Antibody Fv variants against a bacterial SUI1 domain-containing protein

Target, a bacterial SUI1 domain-containing protein (possibly one domain of it): MSKGDIIYSSDGSGKNIAKKKKKASYADIVPSETTLKLRIEKKGRGGKSVTVVFELPENPEYFKKLSKSLKSLCGTGGSFKDNQIEIQGDQREKIRPHLEKLGFIVKG

Starting Fv, numbered sequentially along each chain: VH: QVQLVESGGGVVRPGRSLRLSCAASGFTFSDHDMNWVRQAPGKGLEWVAYIEYVIGFTYYRDSVKGRFTISRDDSKNTLYLQMNSLRTEDTAVYYCARENTIPISPSYLYDITDVWGLGTTVTVSS VL: DIVMTQSPLSLSVTPGEPASISCRSSQSLSYTGIGNYLDWYLQKPGHSPQLLIYLGSKRFSGVPDRFSGSGSGTEYTLKISRVEAEDVGVYYCMQSRRVKLTFGQGTKLEIK

Structure prediction before any mutation:
Amino acid sequence: MSKGDIIYSSDGSGKNIAKKKKKASYADIVPSETTLKLRIEKKGRGGKSVTVVFELPENPEYFKKLSKSLKSLCGTGGSFKDNQIEIQGDQREKIRPHLEKLGFIVKG
Amino acid sequence: QVQLVESGGGVVRPGRSLRLSCAASGFTFSDHDMNWVRQAPGKGLEWVAYIEYVIGFTYYRDSVKGRFTISRDDSKNTLYLQMNSLRTEDTAVYYCARENTIPISPSYLYDITDVWGLGTTVTVSS
Amino acid sequence: DIVMTQSPLSLSVTPGEPASISCRSSQSLSYTGIGNYLDWYLQKPGHSPQLLIYLGSKRFSGVPDRFSGSGSGTEYTLKISRVEAEDVGVYYCMQSRRVKLTFGQGTKLEIK
């Protein structure tokens, strides 16, 4: 079933191979060496706030997980897209101290 | 009644392994970050490891990184510490401890370590 | 790492008299809007640690009002207005600003 043999899929990334290659492509995140930035965006004419965590190092698996943690922390919706985390509302007061607790340097 | 009970301690020789368990009761275990904290005989408290409840991010003190693994099984309300390649300096009473996030204002949260287990003793000696 | 330094490391007190324990952090623990990331614990002989004070000055549930905490920035103090026999044990300050919790060395309180 999983012989690494899936490494031969047509897009060059059978599940097993693609997973292995993706792991090798991204450096581990070390929070104390990582600066994350925060900003507020207003969406649409109604001006709904979205908190954006941006200038993320490239590690999609890590930051997809972090976005889930931030959604849970804030009790609201959000997404990970374009290598940015978006959380509904102005959540900077919850997000900044939490990211700093995790060891990140936070600017914005 | 909120309670944490550790088990799995014992006496082992250096280089061996032990697995500690911490059974939680009286609260929703799956909603809490958890820590292991240890105390060598006659010494102070020393943080060992942390596991986040949402997706299980883990952090370790440098001296145990690569040797110890913290994990949790929310279906069993149990926290674990797998301790490999044990050294004499790992000799301690090991506590599990619950973090509880409390609101301190409409906008701000604070995390307290409010519940500690009874401790389980690990002795690593030749 | 945030280093926590307690003084004194040992304290012998006559029952009914006050006691004071100091704690200094290598970095400020103050955060506008939240307060001070400084908690105090008591470990009675043969027991696990128990929370006394959080946010530098807030008494945890069930903690007698003879215990009080104060300070900000890098310097914090725990005071016991009138020491009782049940207060014997080791007191720890702890910072919670980071996941990697760090503790002071402990202050052993004994009764004369």
């Amino acid at each position: 079933m999983s012989k690494g043999d899936i490494i031969y899929s047509s897009d060059g990334s059978g599940k097993n191979i693609a997973k292995k290659k993706k792991k090798a492509s991204y450096a581990d995140i070390v929070p104390s060496e990582t600066t994350l930035k925060l900003r507020i965006e207003k969406k649409g004419r109604g001006g709904k706030s979205v908190t954006v965590v941006f200038e993320l190092p490239e590690n999609p698996e890590y930051f997809k997980k972090l976005s889930k943690s931030l959604k849970s922390l804030c009790g609201t919706g959000g997404s990970f897209k374009d290598n940015q985390i978006e959380i509904q509302g102005d959540q900077r007061e919850k997000i900044r101290p939490h990211l700093e607790k995790l060891g990140f340097i936070v600017k914005g | 009644q909120v309670q944490l009970v550790e088990s799995g301690g014992g006496v082992v020789r250096p280089g061996r392994s032990l697995r500690l368990s911490c059974a939680a009761s009286g609260f929703t275990f799956s909603d809490h970050d958890m820590n292991w904290v240890r105390q060598a005989p006659g010494k102070g408290l020393e943080w060992v490891a942390y596991i986040e409840y949402v997706i299980g991010f883990t952090y370790y003190r440098d001296s145990v990184k690569g040797r110890f693994t913290i994990s949790r099984d929310d279906s069993k309300n149990t926290l674990y510490l797998q301790m490999n390649s044990l050294r004499t300096e790992d000799t301690a009473v090991y506590y599990c401890a619950r973090e509880n996030t409390i609101p301190i204002s409409p906008s701000y949260l604070y995390d307290i370590t409010d519940v500690w287990g009874l401790g389980t003793t690990v002795t690593v000696s030749s | 790492d945030i280093v926590m330094t307690q003084s004194p490391l040992s304290l012998s007190v006559t029952p009914g008299e006050p006691a004071s324990i100091s704690c200094r952090s290598s970095q400020s623990l103050s955060y506008t809007g939240i307060g001070n990331y400084l908690d105090w614990y008591l470990q009675k002989p043969g027991h696990s640690p128990q929370l006394l004070i959080y946010l530098g000055s807030k008494r945890f549930s069930g903690v007698p009002d003879r215990f009080s905490g104060s300070g900000s920035g890098t310097e914090y103090t725990l005071k016991i207005s009138r020491v009782e026999a049940e207060d014997v044990g080791v007191y720890y300050c702890m910072q919670s600003r980071r996941v990697k919790l760090t503790f002071g060395q402990g202050t052993k309180l004994e009764i004369k």

All structures and all rises and falls in affinity below are computed predictions, unconfirmed by measurement.

1. The first variant makes the edits VH V54W and VL V99Y in the starting Fv, which is the template until a variant outranks it. VH V54 rests against target K68, S69 and S72, while VL V99 touches target K101 and L102 and shares a backbone hydrogen bond with that lysine. Predicted affinity falls sharply. No reliable pose emerges, so new contacts are unknown, but one or both rings may be too bulky for a valine's place.

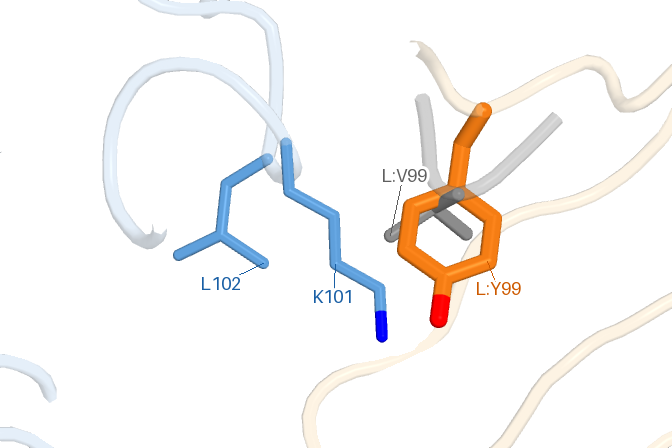
VL V99Y near target K101 and L102, overlaid on the template's pose, with the old side chain gray, the new one orange and target residues blue. In every panel, a dashed line is a polar contact in that particular model; the text counts only contacts that most of the models share.

2. VL Y31N replaces a ring lying on target P97, and VL V99T alters the valine beside target K101 and L102. The result is a large fall in predicted affinity. The Fv cannot be placed with confidence. Threonine is about the size of valine, so lost nonpolar contact at either site is a likelier cause than crowding.

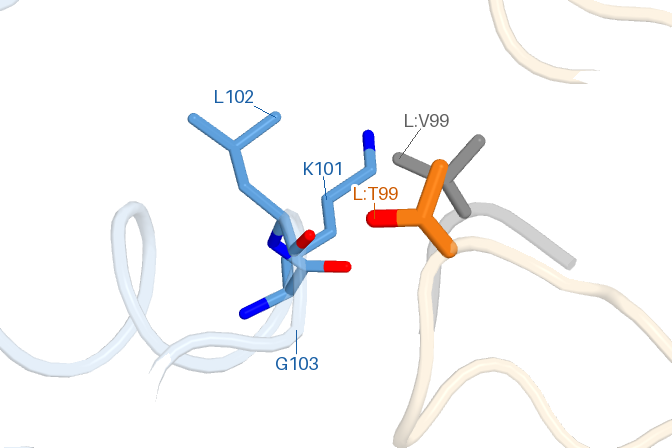
VL V99T with target K101, L102 and G103, overlaid on the template's pose.

3. VH Y59N comes with VH E99D. The tyrosine touches target L102 and hydrogen-bonds to its backbone, and the glutamate forms a salt bridge with target K101. Predicted affinity falls steeply, and there is no dependable pose to inspect. Both replacements keep some of the old chemistry but are shorter, so they may fail to reach their partners.

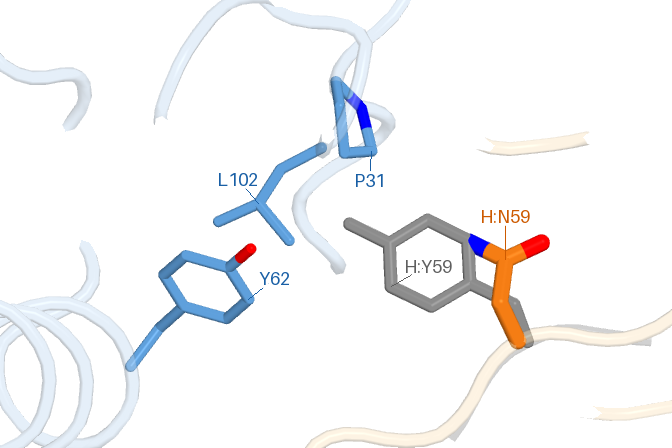
VH Y59N with target P31, Y62 and L102, overlaid on the template's pose.

4. VH S105G and VH S107R both lie in CDR-H3. VH S105 has no lasting target contact, while VH S107 touches and hydrogen-bonds to target E93. Predicted affinity rises greatly, and this variant becomes the template. VH R107 lies against target E93 in a salt bridge, VH G105 stays clear of the target, and VL R98 loses its hydrogen bond to the backbone of target E100. The charge pair may help, or glycine may let the loop settle more comfortably, but the two effects cannot be separated.

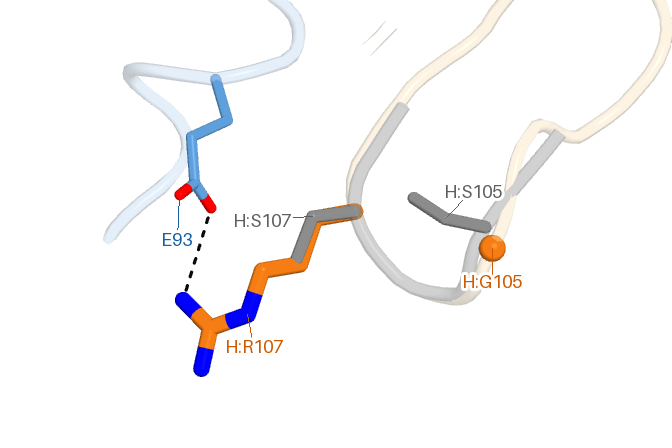
VH S107R and VH S105G with target E93.

5. VH Y59V removes the ring bonded to the backbone of target L102, and VH R107S returns the arginine paired with target E93 to serine. Predicted affinity falls far below the template's. VH V59 makes no stable contact, VH S107 offers a hydrogen bond in place of the salt bridge, and VH V54 loses touch with target K68. Valine is probably too short to stand in for tyrosine, though the reversion may share the cost.

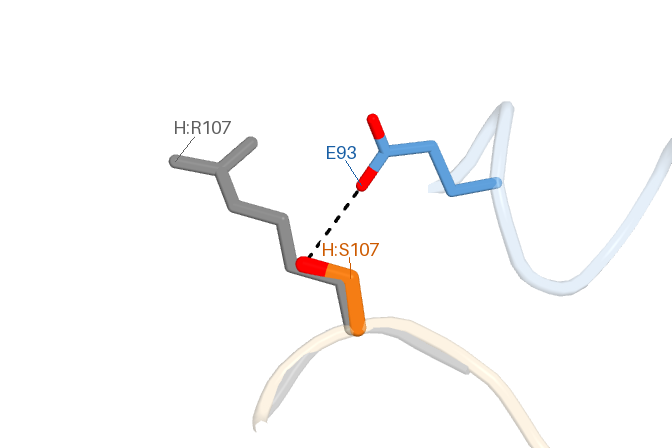
VH R107S with target E93.

6. This variant combines VH I55N, at a residue lying along target K65 and K68, with VL Y31L, at the ring on target P97. A steep fall in predicted affinity follows, with no trustworthy pose. Lysines have long hydrocarbon stems that may suit isoleucine better than polar asparagine, and leucine lacks the flat face that stacks well on proline.

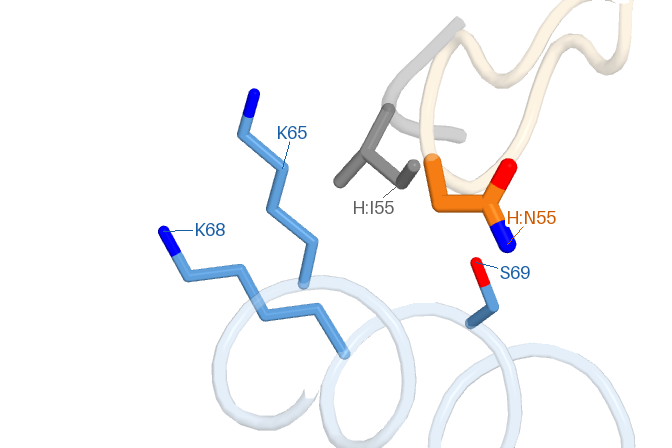
VH I55N with target K65, K68 and S69, overlaid on the template's pose.

7. VH I55V trims the isoleucine on target K65 and K68, and VH T101R replaces a CDR-H3 residue with no persistent contact. Predicted affinity rises, and both edits pass into the template. VH V55 still touches both lysines, while VH R101 reaches target L73, despite coming close to the like charge of target K101. The added packing may outweigh that repulsion, although the valine could also contribute.

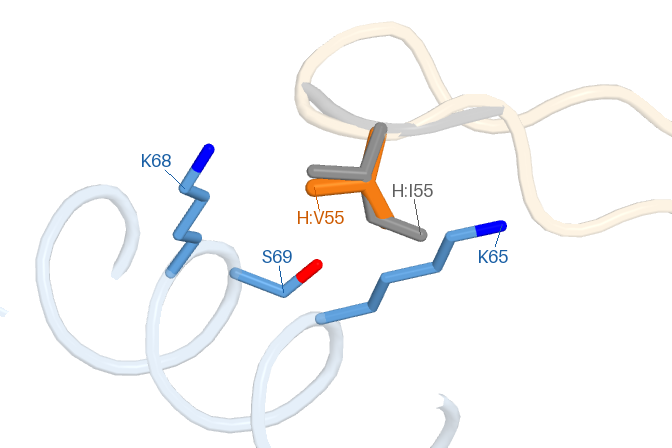
VH I55V with target K65, K68 and S69.

8. VH Y53E and VH F57L replace aromatic residues in CDR-H2. The tyrosine hydrogen-bonds to target S72, and the phenylalanine sits against target Y62, K65 and L66. Here predicted affinity falls. VH E53 only grazes target S72, and VH L57 just brushes target Y62 and S69, suggesting that the smaller side chains cover this helix less well.

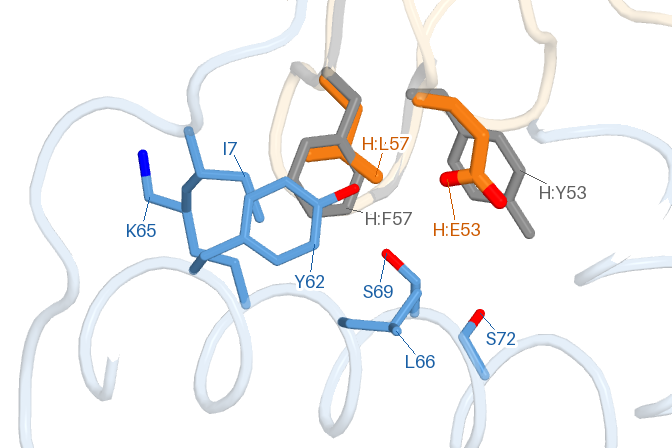
VH F57L and VH Y53E with target I7, Y62, K65, L66, S69 and S72.

9. VH F57Q changes the ring on target Y62, K65 and L66, and VH Y59D changes the one on target L102. The pair lowers predicted affinity. VH Q57 keeps only faint contact with target Y62 and K65, and VH D59 has no stable partner, although VL R98 regains its bond to the backbone of target E100. Small or flexible polar groups are probably a poor match for this patch of leucine and tyrosine.

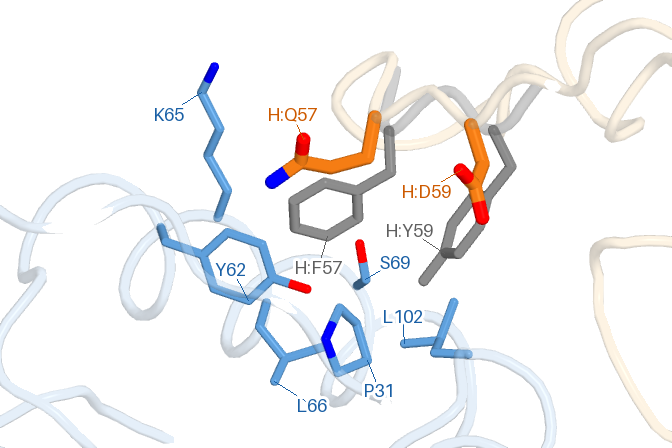
VH F57Q and VH Y59D with target P31, Y62, K65, L66, S69 and L102.

10. VH R107P and VH Y108H alter neighbours that both touch target E93, the arginine also forming a salt bridge. Predicted affinity is about unchanged, and the template stays. Both new residues still rest on target E93, but the salt bridge is gone. That charge pair therefore seems dispensable, unless the histidine or a proline-stiffened loop makes up for it.

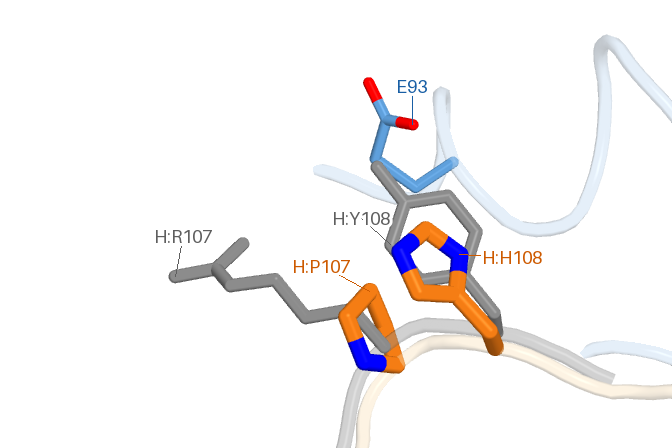
VH R107P and VH Y108H with target E93.

11. VH V54W enlarges the residue on target K68, S69 and S72, and VL Y31W enlarges the one on target P97. Predicted affinity falls. VH W54 keeps target K68 and S72 but loses S69. VL W31 covers target R96 and P97 and hydrogen-bonds to target E100, whose backbone also bonds to VL R98 again. Since VL gains contacts, a poor fit at VH 54 is the likelier cause, in keeping with variant 1.

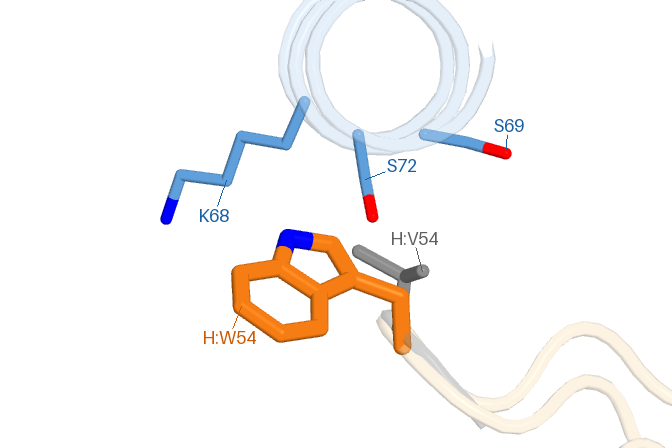
VH V54W with target K68, S69 and S72.

12. VH R101W and VL R97F exchange arginines for aromatic rings. VH R101 touches target L73 near target K101, and VL R97 lies against target E100 in a salt bridge. Predicted affinity drops a long way. The Fv adopts a different pose, in which VH W101 has no lasting contact and VL F97 meets target G77 and Q88, with a backbone hydrogen bond to target K71. The move suggests that one or both arginines help to favor the original placement.

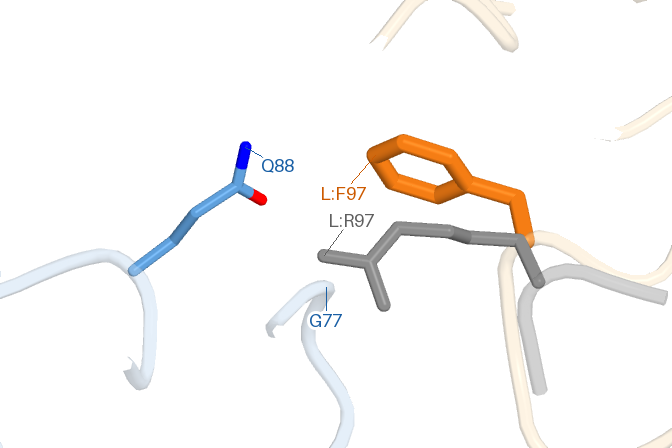
VL R97F with target G77 and Q88, with the template overlaid on the variant's pose.

13. VH Y108D replaces the ring on target E93, and VL R97I replaces the salt-bridge partner of target E100. There is a large fall in predicted affinity, and the pose is too uncertain to give contacts. Aspartate may be repelled by target E93, while isoleucine cannot balance the charge of target E100.

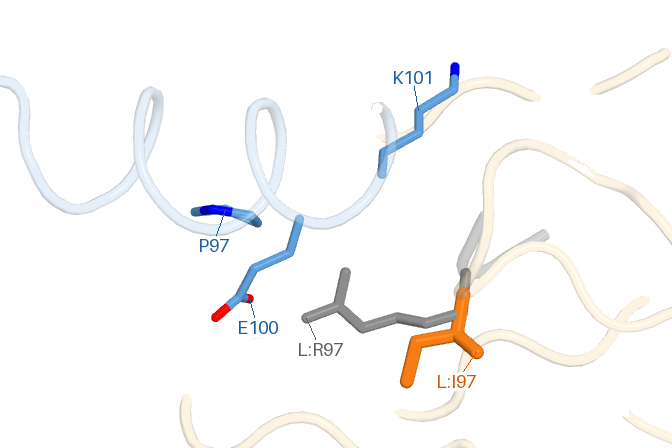
VL R97I with target P97, E100 and K101, overlaid on the template's pose.

14. VH Y108K and VL R97N change the same residues, which face target E93 and E100 respectively. Predicted affinity falls relative to the template. VH K108 touches target E93, but VH R107 loses its hold on that glutamate. VL N97 scarcely reaches target E100 and K101, while VL Y31 gains contact with target R96 and E100, including a hydrogen bond to the latter. These gains apparently do not repay the lost charge pairs and packing.

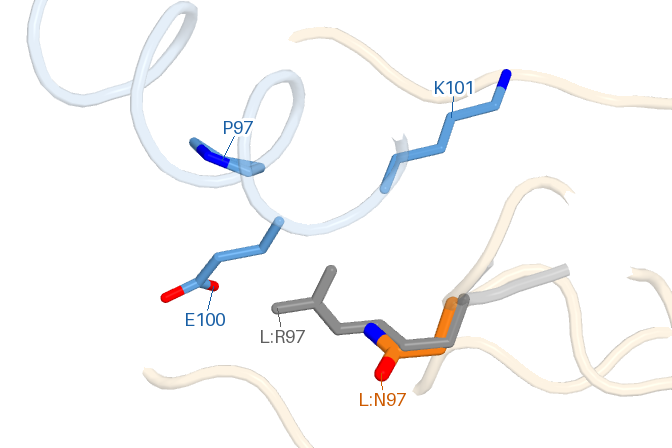
VL R97N with target P97, E100 and K101.

15. VH V55Y, at the valine on target K65 and K68, is paired with VH Y108E, at the ring on target E93. Predicted affinity goes down. VH Y55 keeps both lysines and adds a hydrogen bond to target K68, and VL Y31 gains one to target E100, but VH E108 hardly meets target E93. Repulsion between the glutamates would fit variant 13, though the extra bulk at VH 55 may also carry a cost.

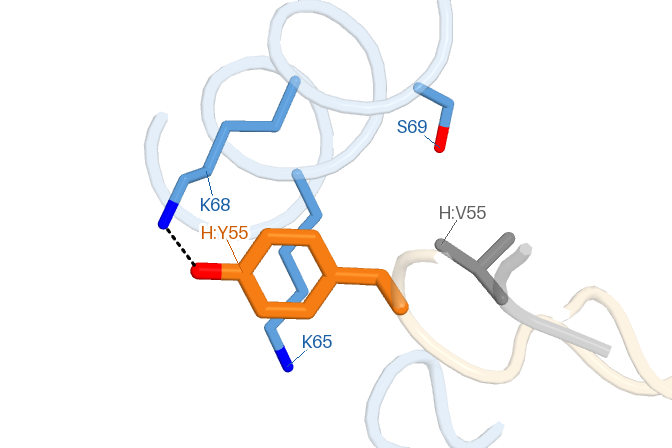
VH V55Y with target K65, K68 and S69.

16. VH V54R and VH F57L face the same helix, where the valine touches target K68, S69 and S72 and the phenylalanine touches target Y62, K65 and L66. Predicted affinity falls heavily. VH R54 holds only target S72, to which it hydrogen-bonds, while VH L57 keeps the ring's partners this time. The hydrogen bond of VH Y59 moves from the backbone of target L102 to target Y62. A long cationic residue may fit badly beside the helix's lysines, but the leucine, also present in variant 8, could share the blame.

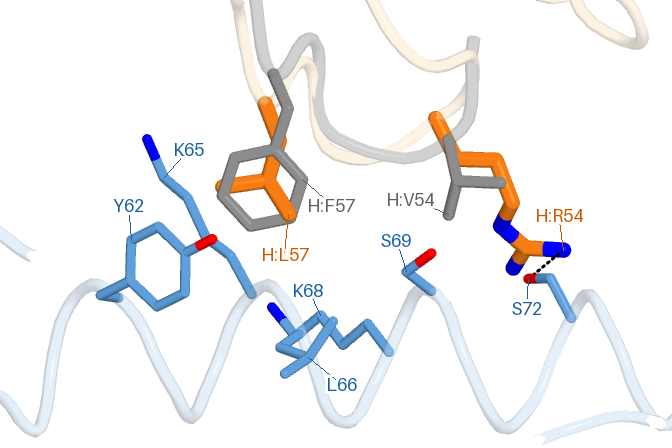
VH F57L and VH V54R with target Y62, K65, L66, K68, S69 and S72.

17. VL R97W and VL V99Y put rings into CDR-L3, replacing the arginine paired with target E100 and the valine on target K101 and L102. Predicted affinity falls. In a shifted pose, VL Y99 retains the valine's contacts, VL W97 only skims target K101, and VL Y31 gains a hydrogen bond to target E100. Target K101 is no longer near VH R101, but it also loses its salt bridge to VH E99. The added bulk may displace the Fv enough to cost a charge pair beyond the one edited away.

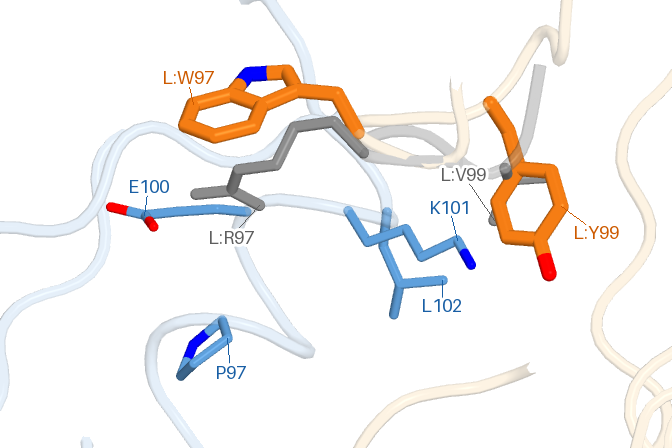
VL V99Y and VL R97W with target P97, E100, K101 and L102.

The best design overall is variant 7, which carries VH I55V, T101R, S105G and S107R and leaves VL unchanged. Its predicted affinity is far above that of the starting Fv, and its interface is modelled with confidence.

Final Fv: VH: QVQLVESGGGVVRPGRSLRLSCAASGFTFSDHDMNWVRQAPGKGLEWVAYIEYVVGFTYYRDSVKGRFTISRDDSKNTLYLQMNSLRTEDTAVYYCARENRIPIGPRYLYDITDVWGLGTTVTVSS VL: DIVMTQSPLSLSVTPGEPASISCRSSQSLSYTGIGNYLDWYLQKPGHSPQLLIYLGSKRFSGVPDRFSGSGSGTEYTLKISRVEAEDVGVYYCMQSRRVKLTFGQGTKLEIK

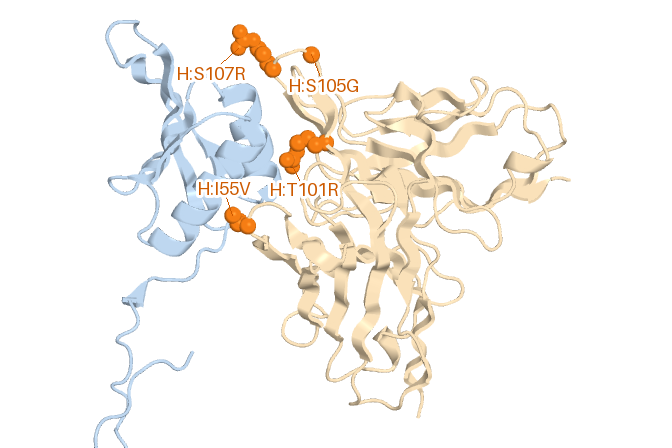
The whole final complex, with the target pale blue, the Fv pale orange and side chains that differ from the start as orange spheres.

The predictions favor a binder that combines nonpolar packing with matched charges on this mostly helical site. Because the edits come in pairs, each single-position preference is an inference. Along target Y62 to S72, they favor compact nonpolar residues at VH 54 and 55 and phenylalanine at VH 57, with VH E52 and Y53 hydrogen-bonding to target S69 and S72. Around target P97 to L102, they favor tyrosine at VL 31 and VH 59 and valine at VL 99. VL I34 and VH L109 add packing but are untested.

Among the charges, the predictions favor VL R97 opposite target E100, and VH E99 and the untested VH D111 opposite target K101. CDR-H3 does well with arginine at VH 101, glycine at VH 105 and arginine at VH 107, though proline at VH 107 with histidine at VH 108 does about as well. They disfavor bulky residues at VH 54, smaller replacements for the rings at VH 57, VH 59 and VL 31, an acid at VH 108 beside target E93, and the loss of VL R97. An extra hydrogen bond is not enough to raise predicted affinity when packing or charge pairing suffers elsewhere.